Engineer: The site on 6-carboxy-5,6,7,8-tetrahydropterin synthase mixes nonpolar side chains with charged ones and exposed backbone. How can a binder cover the greasy parts while giving the polar groups partners in place of water?

The target sequence is MFSLTVRRHFMIAHSLPREAFGPAQGLHGATFVAEVTFRRRALNDDAIVLDIGAAGGLIEEVLAGLNYKNLDEHPDFAGKLSTTEALAQYIAEAVAAKVRGSLDGRELAGLAVTLRENPDAWASFSLDFDAA

The starting minibinder is GLTYEQQDEFAFLATKVLQEYGLSDEEDSEWASNDEAWDDFQETGLELLQEDPESFVEWFEENR

In silico complex, binder last:
């Protein structure tokens, strides 16, 4: 299995109004590194998984909807907790929708997003395109 | 570079100010894709936000 990982930074504001989250129950900022991994069983005709520039552009389009936003006011998070896990899933599904609109994207075996807020803990969400 | 608490403070202040000035929809792929540029953005941006939000906005528009 071949993979390509592309990294992008972004930031948000949000609150997590549950007792389990302690101080994070109030509105606060969070900064993330998004690591987006594209998986392919066989390289394409250029001997790559996917063009890095094209992958970066798709990721940036998805992240532009989150970057510099208060997620408490974001329509896609209305009535939902914007946890690191939920954000990882959101980004993975949105990138998957964009990349699979191309012929190269339809040959991918999968996609994963890891969000790193700090070096001690991170959350991930994975999609397997071959599981049909 | 910034501590994680300072990074969170910067994210909070920058988000608030950029939304107030109508700049939260700006693309800034050069910062997002370069660790050194991102670190410089956070350090300078937080310093400016703590001094004067208008200085941050002017700098952000000139350097985005």
């Amino acid at each position: 299995m071949f993979s390509l990982t592309v990294r992008r930074h972004f930031m948000i504001a949000h609150s997590l109004p549950r007792e389990a989250f302690g101080p994070a129950q109030g509105l606060h900022g969070a900064t993330f590194v998004a690591e987006v991994t594209f998986r392919r069983r066989a390289l394409n005709d250029d001997a790559i998984v996917l063009d890095i520039g094209a992958a970066g552009g798709l990721i940036e389009e998805v992240l532009a909807g989150l970057n510099y936003k208060n997620l408490d006011e974001h329509p896609d998070f209305a009535g939902k907790l914007s946890t690191t896990e939920a954000l990882a899933q959101y980004i993975a599904e949105a990138v998957a929708a964009k990349v699979r609109g191309s012929l190269d994207g339809r040959e991918l075996a999968g996609l994963a997003v890891t969000l790193r807020e700090n070096p001690d803990a991170w959350a991930s969400f994975s999609l397997d395109f071959d599981a049909a | 570079g910034l501590t994680y608490e300072q990074q969170d403070e910067f994210a909070f202040l920058a988000t608030k100010v950029l939304q107030e000035y109508g700049l939260s929809d700006e693309e800034d792929s050069e910062w997002a894709s370069n660790d050194e540029a991102w670190d410089d953005f956070q350090e300078t941006g937080l310093e400016l936000l703590q001094e004067d939000p208008e200085s941050f906005v002017e700098w952000f528009e000139e350097n985005r």

Analyst: We can follow substitutions in the binder, comparing each round with the running best. All structures and binding changes here come from computer predictions, not laboratory measurements.

Engineer: What comes of Thr15 to Val in helix 1, with Ser29 to Glu in helix 2?

Analyst: The design ranks about level, so neither is kept. Val15 retains threonine's packing against the target's Ala13, Tyr68 and Lys69 and adds Ile12 and Asn70, to no evident benefit. Position 29 stays against target Glu60.

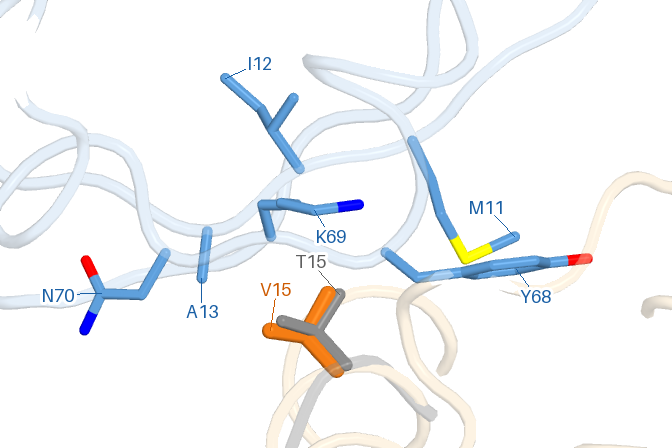
Thr15 to Val, with the old side chain gray, the new one orange, and target residues including Ala13, Tyr68 and Lys69 blue. Only one of the repeated predictions is pictured each time, with dashes for its possible hydrogen bonds; only those that persist from model to model count as bonds in the text.

Engineer: And Leu18 to Phe in helix 1, with Phe41 to Asp in helix 3?

Analyst: That ranks far lower. Both original side chains rest against target Tyr68, and the variant cannot be placed reliably. Crowding that ring or putting a charge beside it could be responsible.

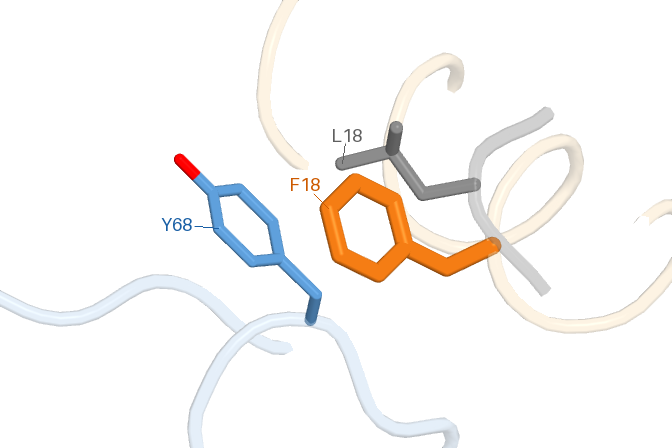
Leu18 to Phe, shown with target Tyr68.

Engineer: What about Ser33 to Asp in helix 2 and Asp35 to Ser in helix 3?

Analyst: The modelled interaction gets weaker. Asp35 has a salt bridge to target Arg7 and a hydrogen bond to His9, whereas serine only hydrogen-bonds to Arg7. Asp33 still touches target Arg8 but sits near the like-charged Glu60. Both changes plausibly worsen the electrostatic match.

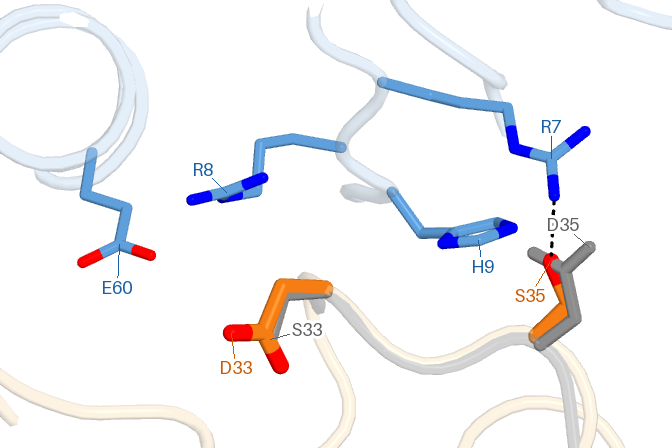
Ser33 to Asp and Asp35 to Ser, with target Arg7, Arg8, His9 and Glu60.

Engineer: Next come Thr15 to Ile and Phe41 to Tyr, plus Ser24 to Gln and Asp28 to Asn in the loop after helix 1.

Analyst: The design ranks much lower. Tyr41 gains a hydrogen bond to target Tyr68, but position 28 loses its bonds to Asn67 and Tyr68. Binder Asp25's salt bridge to target Lys69 also goes, as does Ala32's backbone pairing with target His9. These losses seem to outweigh Ile15's broader packing.

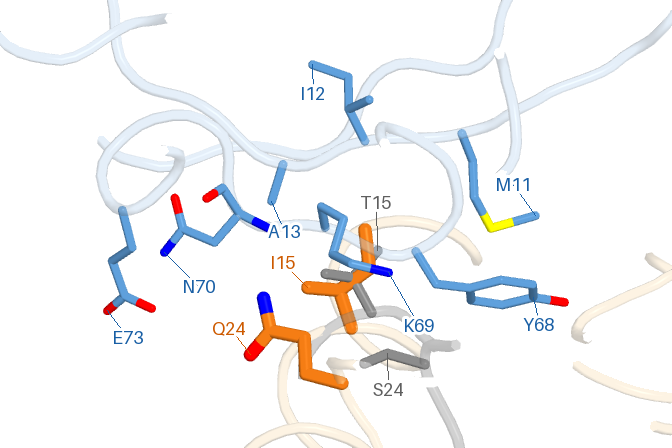
Thr15 to Ile and Ser24 to Gln, with target Met11, Ala13, Tyr68 and Lys69.

Engineer: How do Gln7 to Val, Asp8 to Glu and Gln19 to Glu in helix 1 fare, alongside Asp28 to Glu?

Analyst: They weaken the modelled interaction. Glu28 leaves the target's Asn67 and Tyr68 for Glu60, while Glu19 lies near target Glu73 and Glu8 remains near target Glu117. Repulsion between acids is a likely cost, and Val7 also lacks glutamine's backbone hydrogen bond with target Thr31.

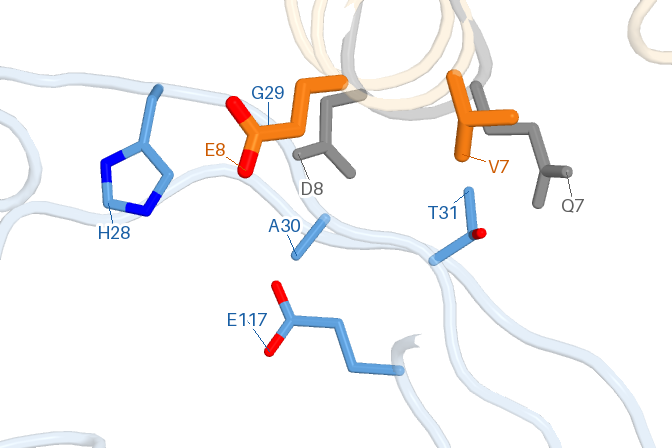
Asp8 to Glu and Gln7 to Val, with target Gly29, Thr31 and Glu117.

Engineer: Take Asp8 to Tyr and Ala11 to Ser in helix 1, Ala32 to Asn in helix 2, and Trp38 to Val in helix 3.

Analyst: Together they rank far lower. Trp38 spreads across the target's His9, Phe10, Met11 and Thr31, while valine reaches only His9. New hydrogen bonds from Tyr8 to target Asn118 and Ser11 to target Thr31 apparently cannot replace that coverage.

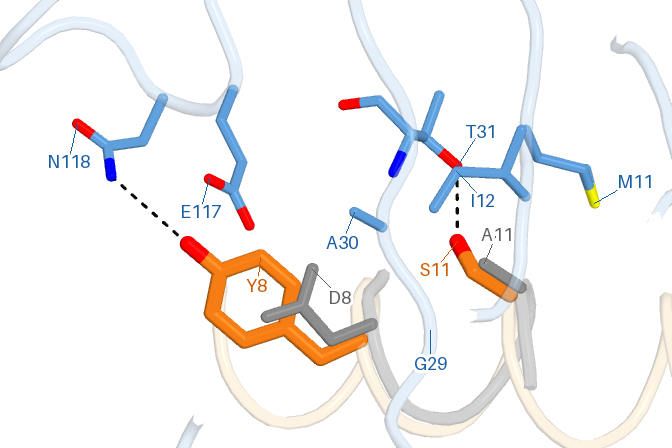
Ala11 to Ser and Asp8 to Tyr, with target Ala30, Thr31, Glu117 and Asn118.

Engineer: What of Gln7 to Ala, Phe10 to Trp and Thr15 to Tyr in helix 1, with Phe60 to Tyr in helix 4?

Analyst: This round also ranks much lower. In the running best, binder Phe10 touches target Met11, and Thr15 and Phe60 touch target Tyr68. Larger side chains may not fit, but the variant's placement is too uncertain to tell.

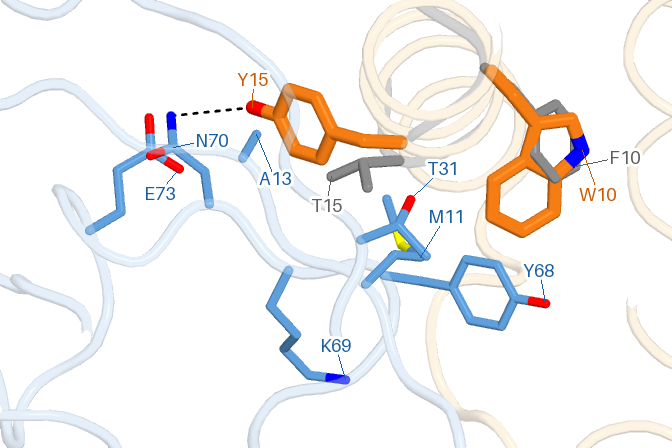
Thr15 to Tyr and Phe10 to Trp, with target Met11, Ala13 and Tyr68.

Engineer: And Phe12 to Ser in helix 1, with Ser29 to Asn, Asp35 to Asn and Trp38 to Thr?

Analyst: The modelled interaction gets far weaker, and no dependable complex emerges. The binder gives up the ring lying on target Leu27 and His28, the charge paired with Arg7 and the tryptophan covering the strands. Any of these could matter.

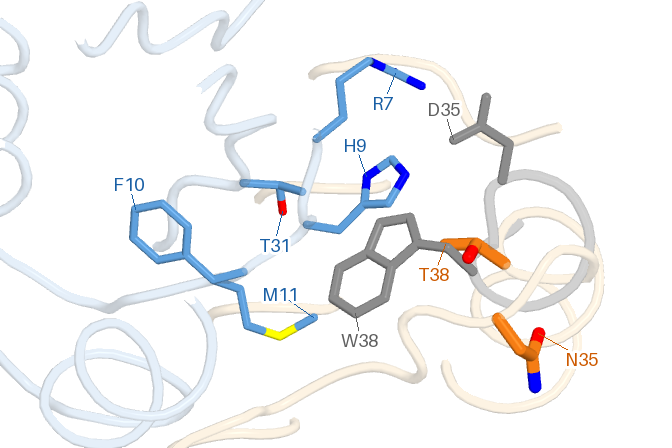
Trp38 to Thr and Asp35 to Asn, overlaid on the earlier design's pose, with target Arg7, His9 and Met11.

Engineer: Suppose the substitutions are Asp35 to Trp and Trp38 to Gln.

Analyst: The pair ranks far lower. Trp35 leans on target Arg7 but cannot form a salt bridge. Gln38 hydrogen-bonds to target His9 yet no longer reaches Phe10, Met11 or Thr31, and binder Phe41 loses target Tyr68. Helix 3 appears to need its acid and its ring where they are.

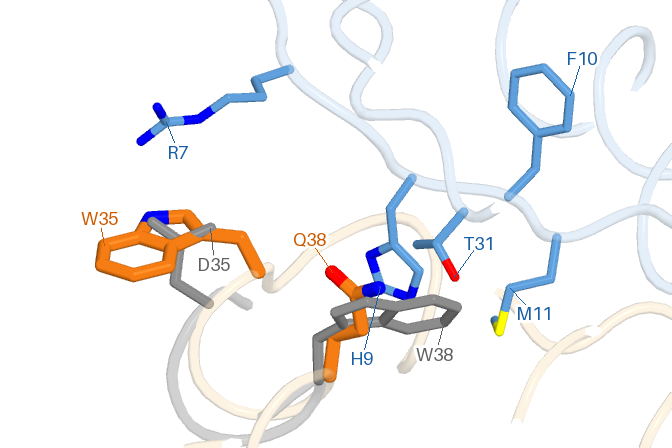
Trp38 to Gln and Asp35 to Trp, with target Arg7, His9, Met11 and Thr31.

Engineer: What happens with Thr15 to Arg and Leu18 to Glu?

Analyst: The modelled interaction weakens sharply. Both original residues lie against target Tyr68, and the new contacts are uncertain. Burying charges there would probably be costly, because they must shed water.

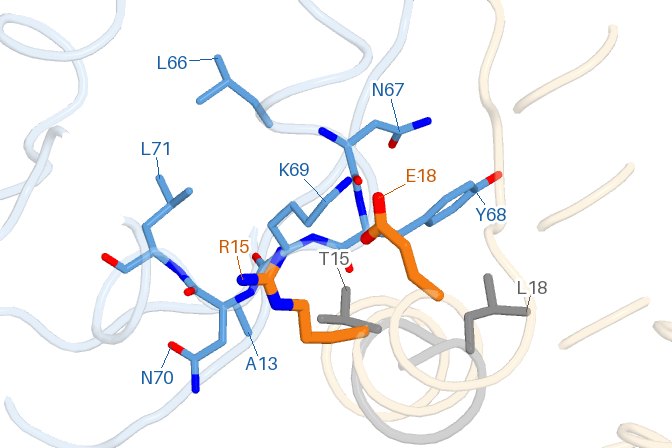
Thr15 to Arg and Leu18 to Glu, overlaid on the earlier design's pose, with target Ala13, Tyr68 and Lys69.

Engineer: How about Ala11 to Leu and Ala32 to Val, with Asp25 to His and Glu26 to Tyr in the loop?

Analyst: That ranks much lower, with no trustworthy placement. Ala11 fits against the target's Met11, Gly29 and Ala30, where leucine may be too bulky. Replacing Asp25 also removes the acid paired with target Lys69.

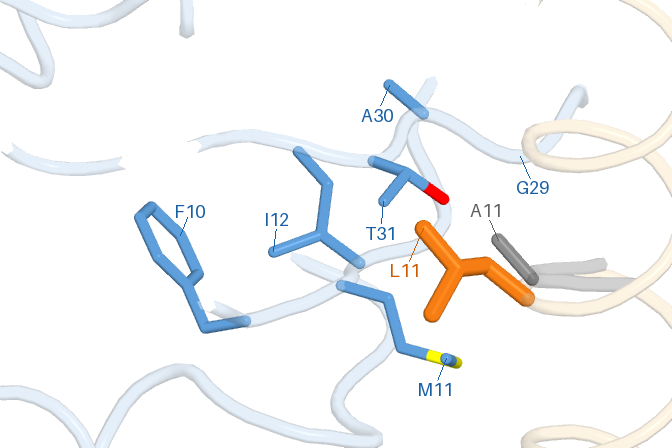
Ala11 to Leu, overlaid on the earlier design's pose, with target Met11, Gly29 and Ala30.

Engineer: Consider Tyr4 to Ala, early in helix 1, with Asp28 to Arg, Ser29 to Asn and Trp38 to Ser.

Analyst: The modelled interaction becomes much weaker, and the binder shifts. Ala4 loses the target's Asn118 and Pro119, Arg28 brings positive charge near target Lys69, and Ser38 offers only a hydrogen bond to target His9. The backbone bonds from binder Ser24 and Ala32 disappear too, suggesting widespread disruption.

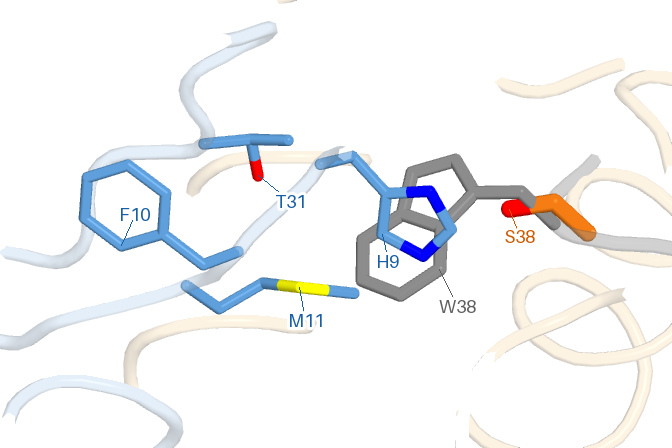
Trp38 to Ser, with target His9, Phe10, Met11 and Thr31.

Engineer: What do Ser24 to Glu and Ala32 to Trp do?

Analyst: The ranking is essentially unchanged, so the starting design remains the running best. Both positions keep their backbone hydrogen bonds, to target Lys69 and His9 respectively, which may explain the tolerance. Trp32 adds packing on the target's Glu60, Leu63, Ala64 and Asn67 without apparent gain.

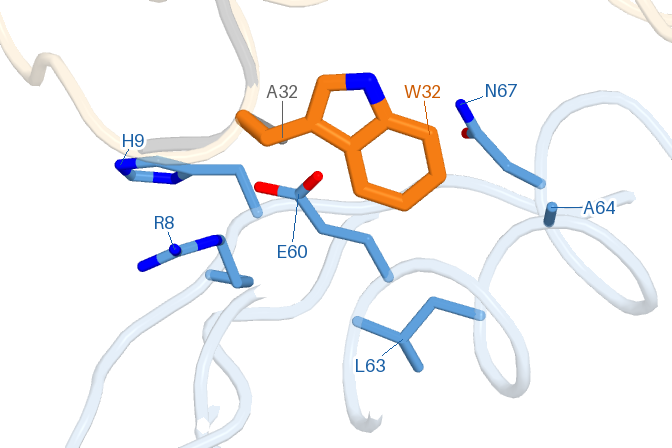
Ala32 to Trp, with target His9, Glu60, Leu63, Ala64 and Asn67.

Engineer: And Asp8 to Leu, Leu18 to Met, Gln19 to Val and Ser24 to Asp?

Analyst: The result ranks far lower. Met18 and Asp24 still touch target Tyr68, but binder Phe41 and Phe60 both come away from it. That loosening may outweigh new contacts from Leu8 to target Ala30 and Tyr4 to target Glu117.

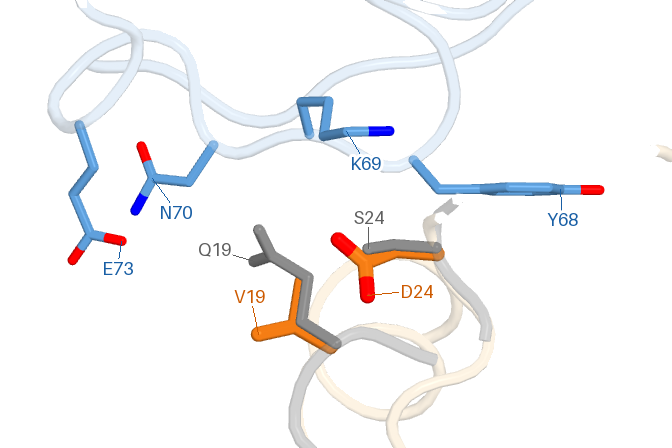
Ser24 to Asp and Gln19 to Val, with target Tyr68, Lys69 and Glu73.

Engineer: What about Glu27 to Gln in the loop, with Ser29 to Glu?

Analyst: The modelled interaction gets much stronger, and this becomes the running best. Glu27 has no lasting target contact, whereas neutral Gln27 rests on target Ala64 and hydrogen-bonds to Asn67. Glu29 stays against target Glu60 despite their like charges. Its earlier appearance in a level round points toward Gln27, though neither substitution is tested alone.

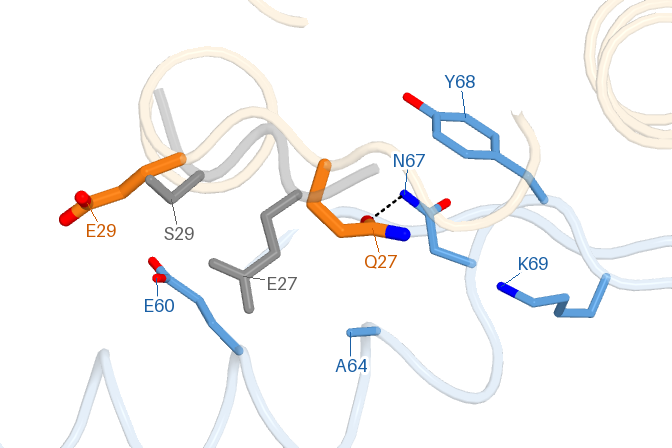
Glu27 to Gln and Ser29 to Glu, with target Glu60, Ala64 and Asn67.

Engineer: On that background, how do Tyr4 to Arg and Phe41 to Ile fare?

Analyst: They rank far lower and are dropped. Arg4 gains a salt bridge to target Glu117, but Ile41 only grazes target Tyr68, and binder Ser24 loses its packing on Tyr68 and Lys69. Reduced cover around the tyrosine is again a plausible cause.

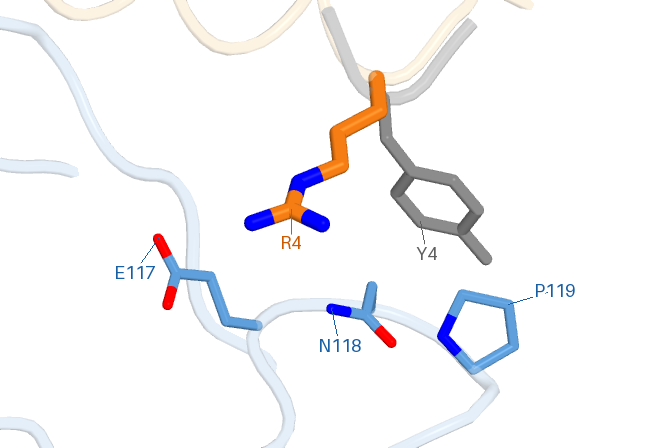
Tyr4 to Arg, with target Glu117, Asn118 and Pro119.

Engineer: Take Tyr4 to Gln, Asp8 to Asn and Phe12 to Leu, with Asp39 to Glu in helix 3.

Analyst: This ranks higher, and all four carry forward. Asn8 keeps its contact with target Gly29 without putting a negative charge near Glu117, which may help. Leu12 preserves the packing on target Leu27 and His28, Gln4 makes little contact, and Glu39, like the aspartate, has no steady target partner. Elsewhere, Gln19 gains a hydrogen bond to target Glu73 while Gln7 loses its bond with target Thr31. The credit cannot be divided.

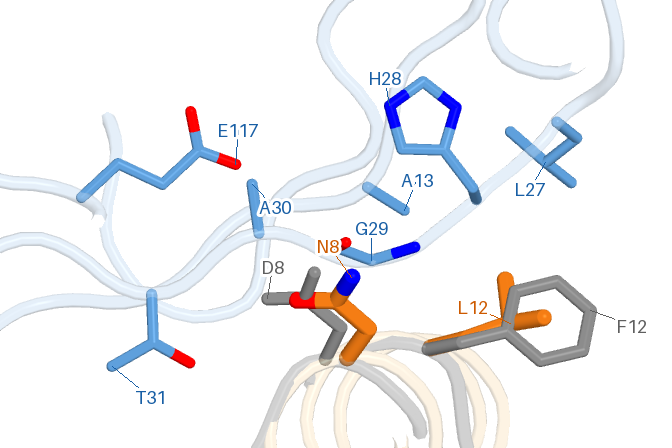
Phe12 to Leu and Asp8 to Asn, with target Leu27, His28, Gly29 and Glu117.

Engineer: And Gln19 to Leu with Glu26 to Ser?

Analyst: The modelled interaction gets weaker, so neither stays. Leucine cannot hydrogen-bond to target Glu73, and position 26 remains peripheral. Gln27 also loses its bond to target Asn67. Bonds gained from Asp28 to target Tyr68 and Trp38 to target His9 apparently do not compensate.

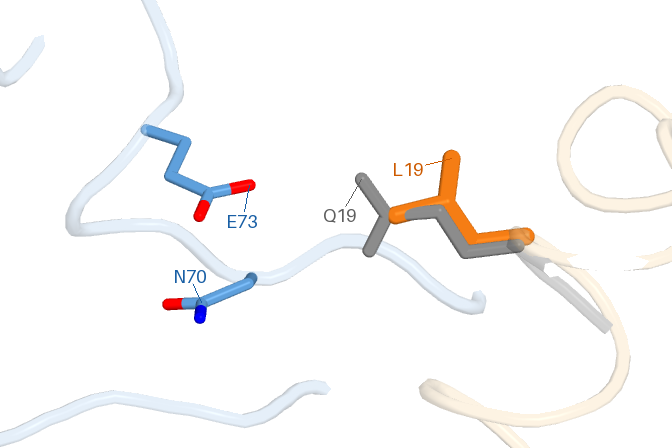
Gln19 to Leu, with target Asn70 and Glu73.

Engineer: Which design is best overall?

Analyst: The one carrying Gln4, Asn8, Leu12, Gln27, Glu29 and Glu39. It ranks far higher than the start, and its interface is predicted with confidence.

Its sequence is GLTQEQQNEFALLATKVLQEYGLSDEQDEEWASNDEAWEDFQETGLELLQEDPESFVEWFEENR

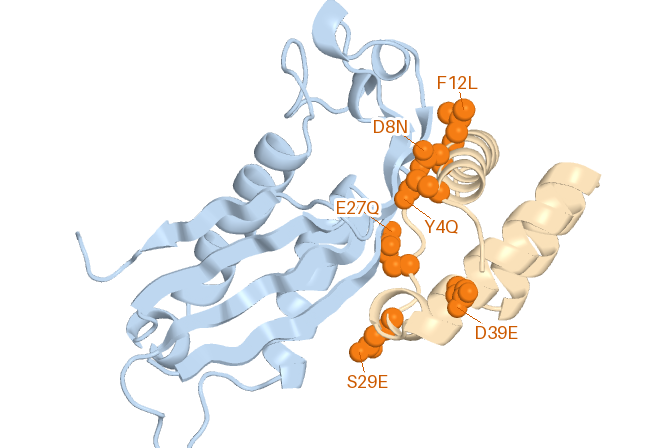
The whole final complex, with the target pale blue, the binder pale orange, and side chains that differ from the start as orange spheres.

Engineer: So what does this target want from a binder?

Analyst: Because the substitutions come in groups, individual preferences are inferences. The predictions favor nonpolar cover for target Tyr68 from Leu18, Phe41 and Phe60, and a broad aromatic at position 38 across the strands around target Met11. Along helix 1, they favor a small residue at 11 and a compact one, threonine or valine, at 15.

Around that core, they favor acids facing the target's bases, Asp35 at Arg7 and Asp25 at Lys69, and intact backbone bonds from positions 24 and 32. Neutral amides appear to suit binder position 27 beside Asn67, 19 beside Glu73 and 8 near Glu117. The predictions disfavor shrinking Trp38, uncovering target Tyr68, burying charges against it and, with binder Glu29 as an exception, placing acids beside the target's glutamates.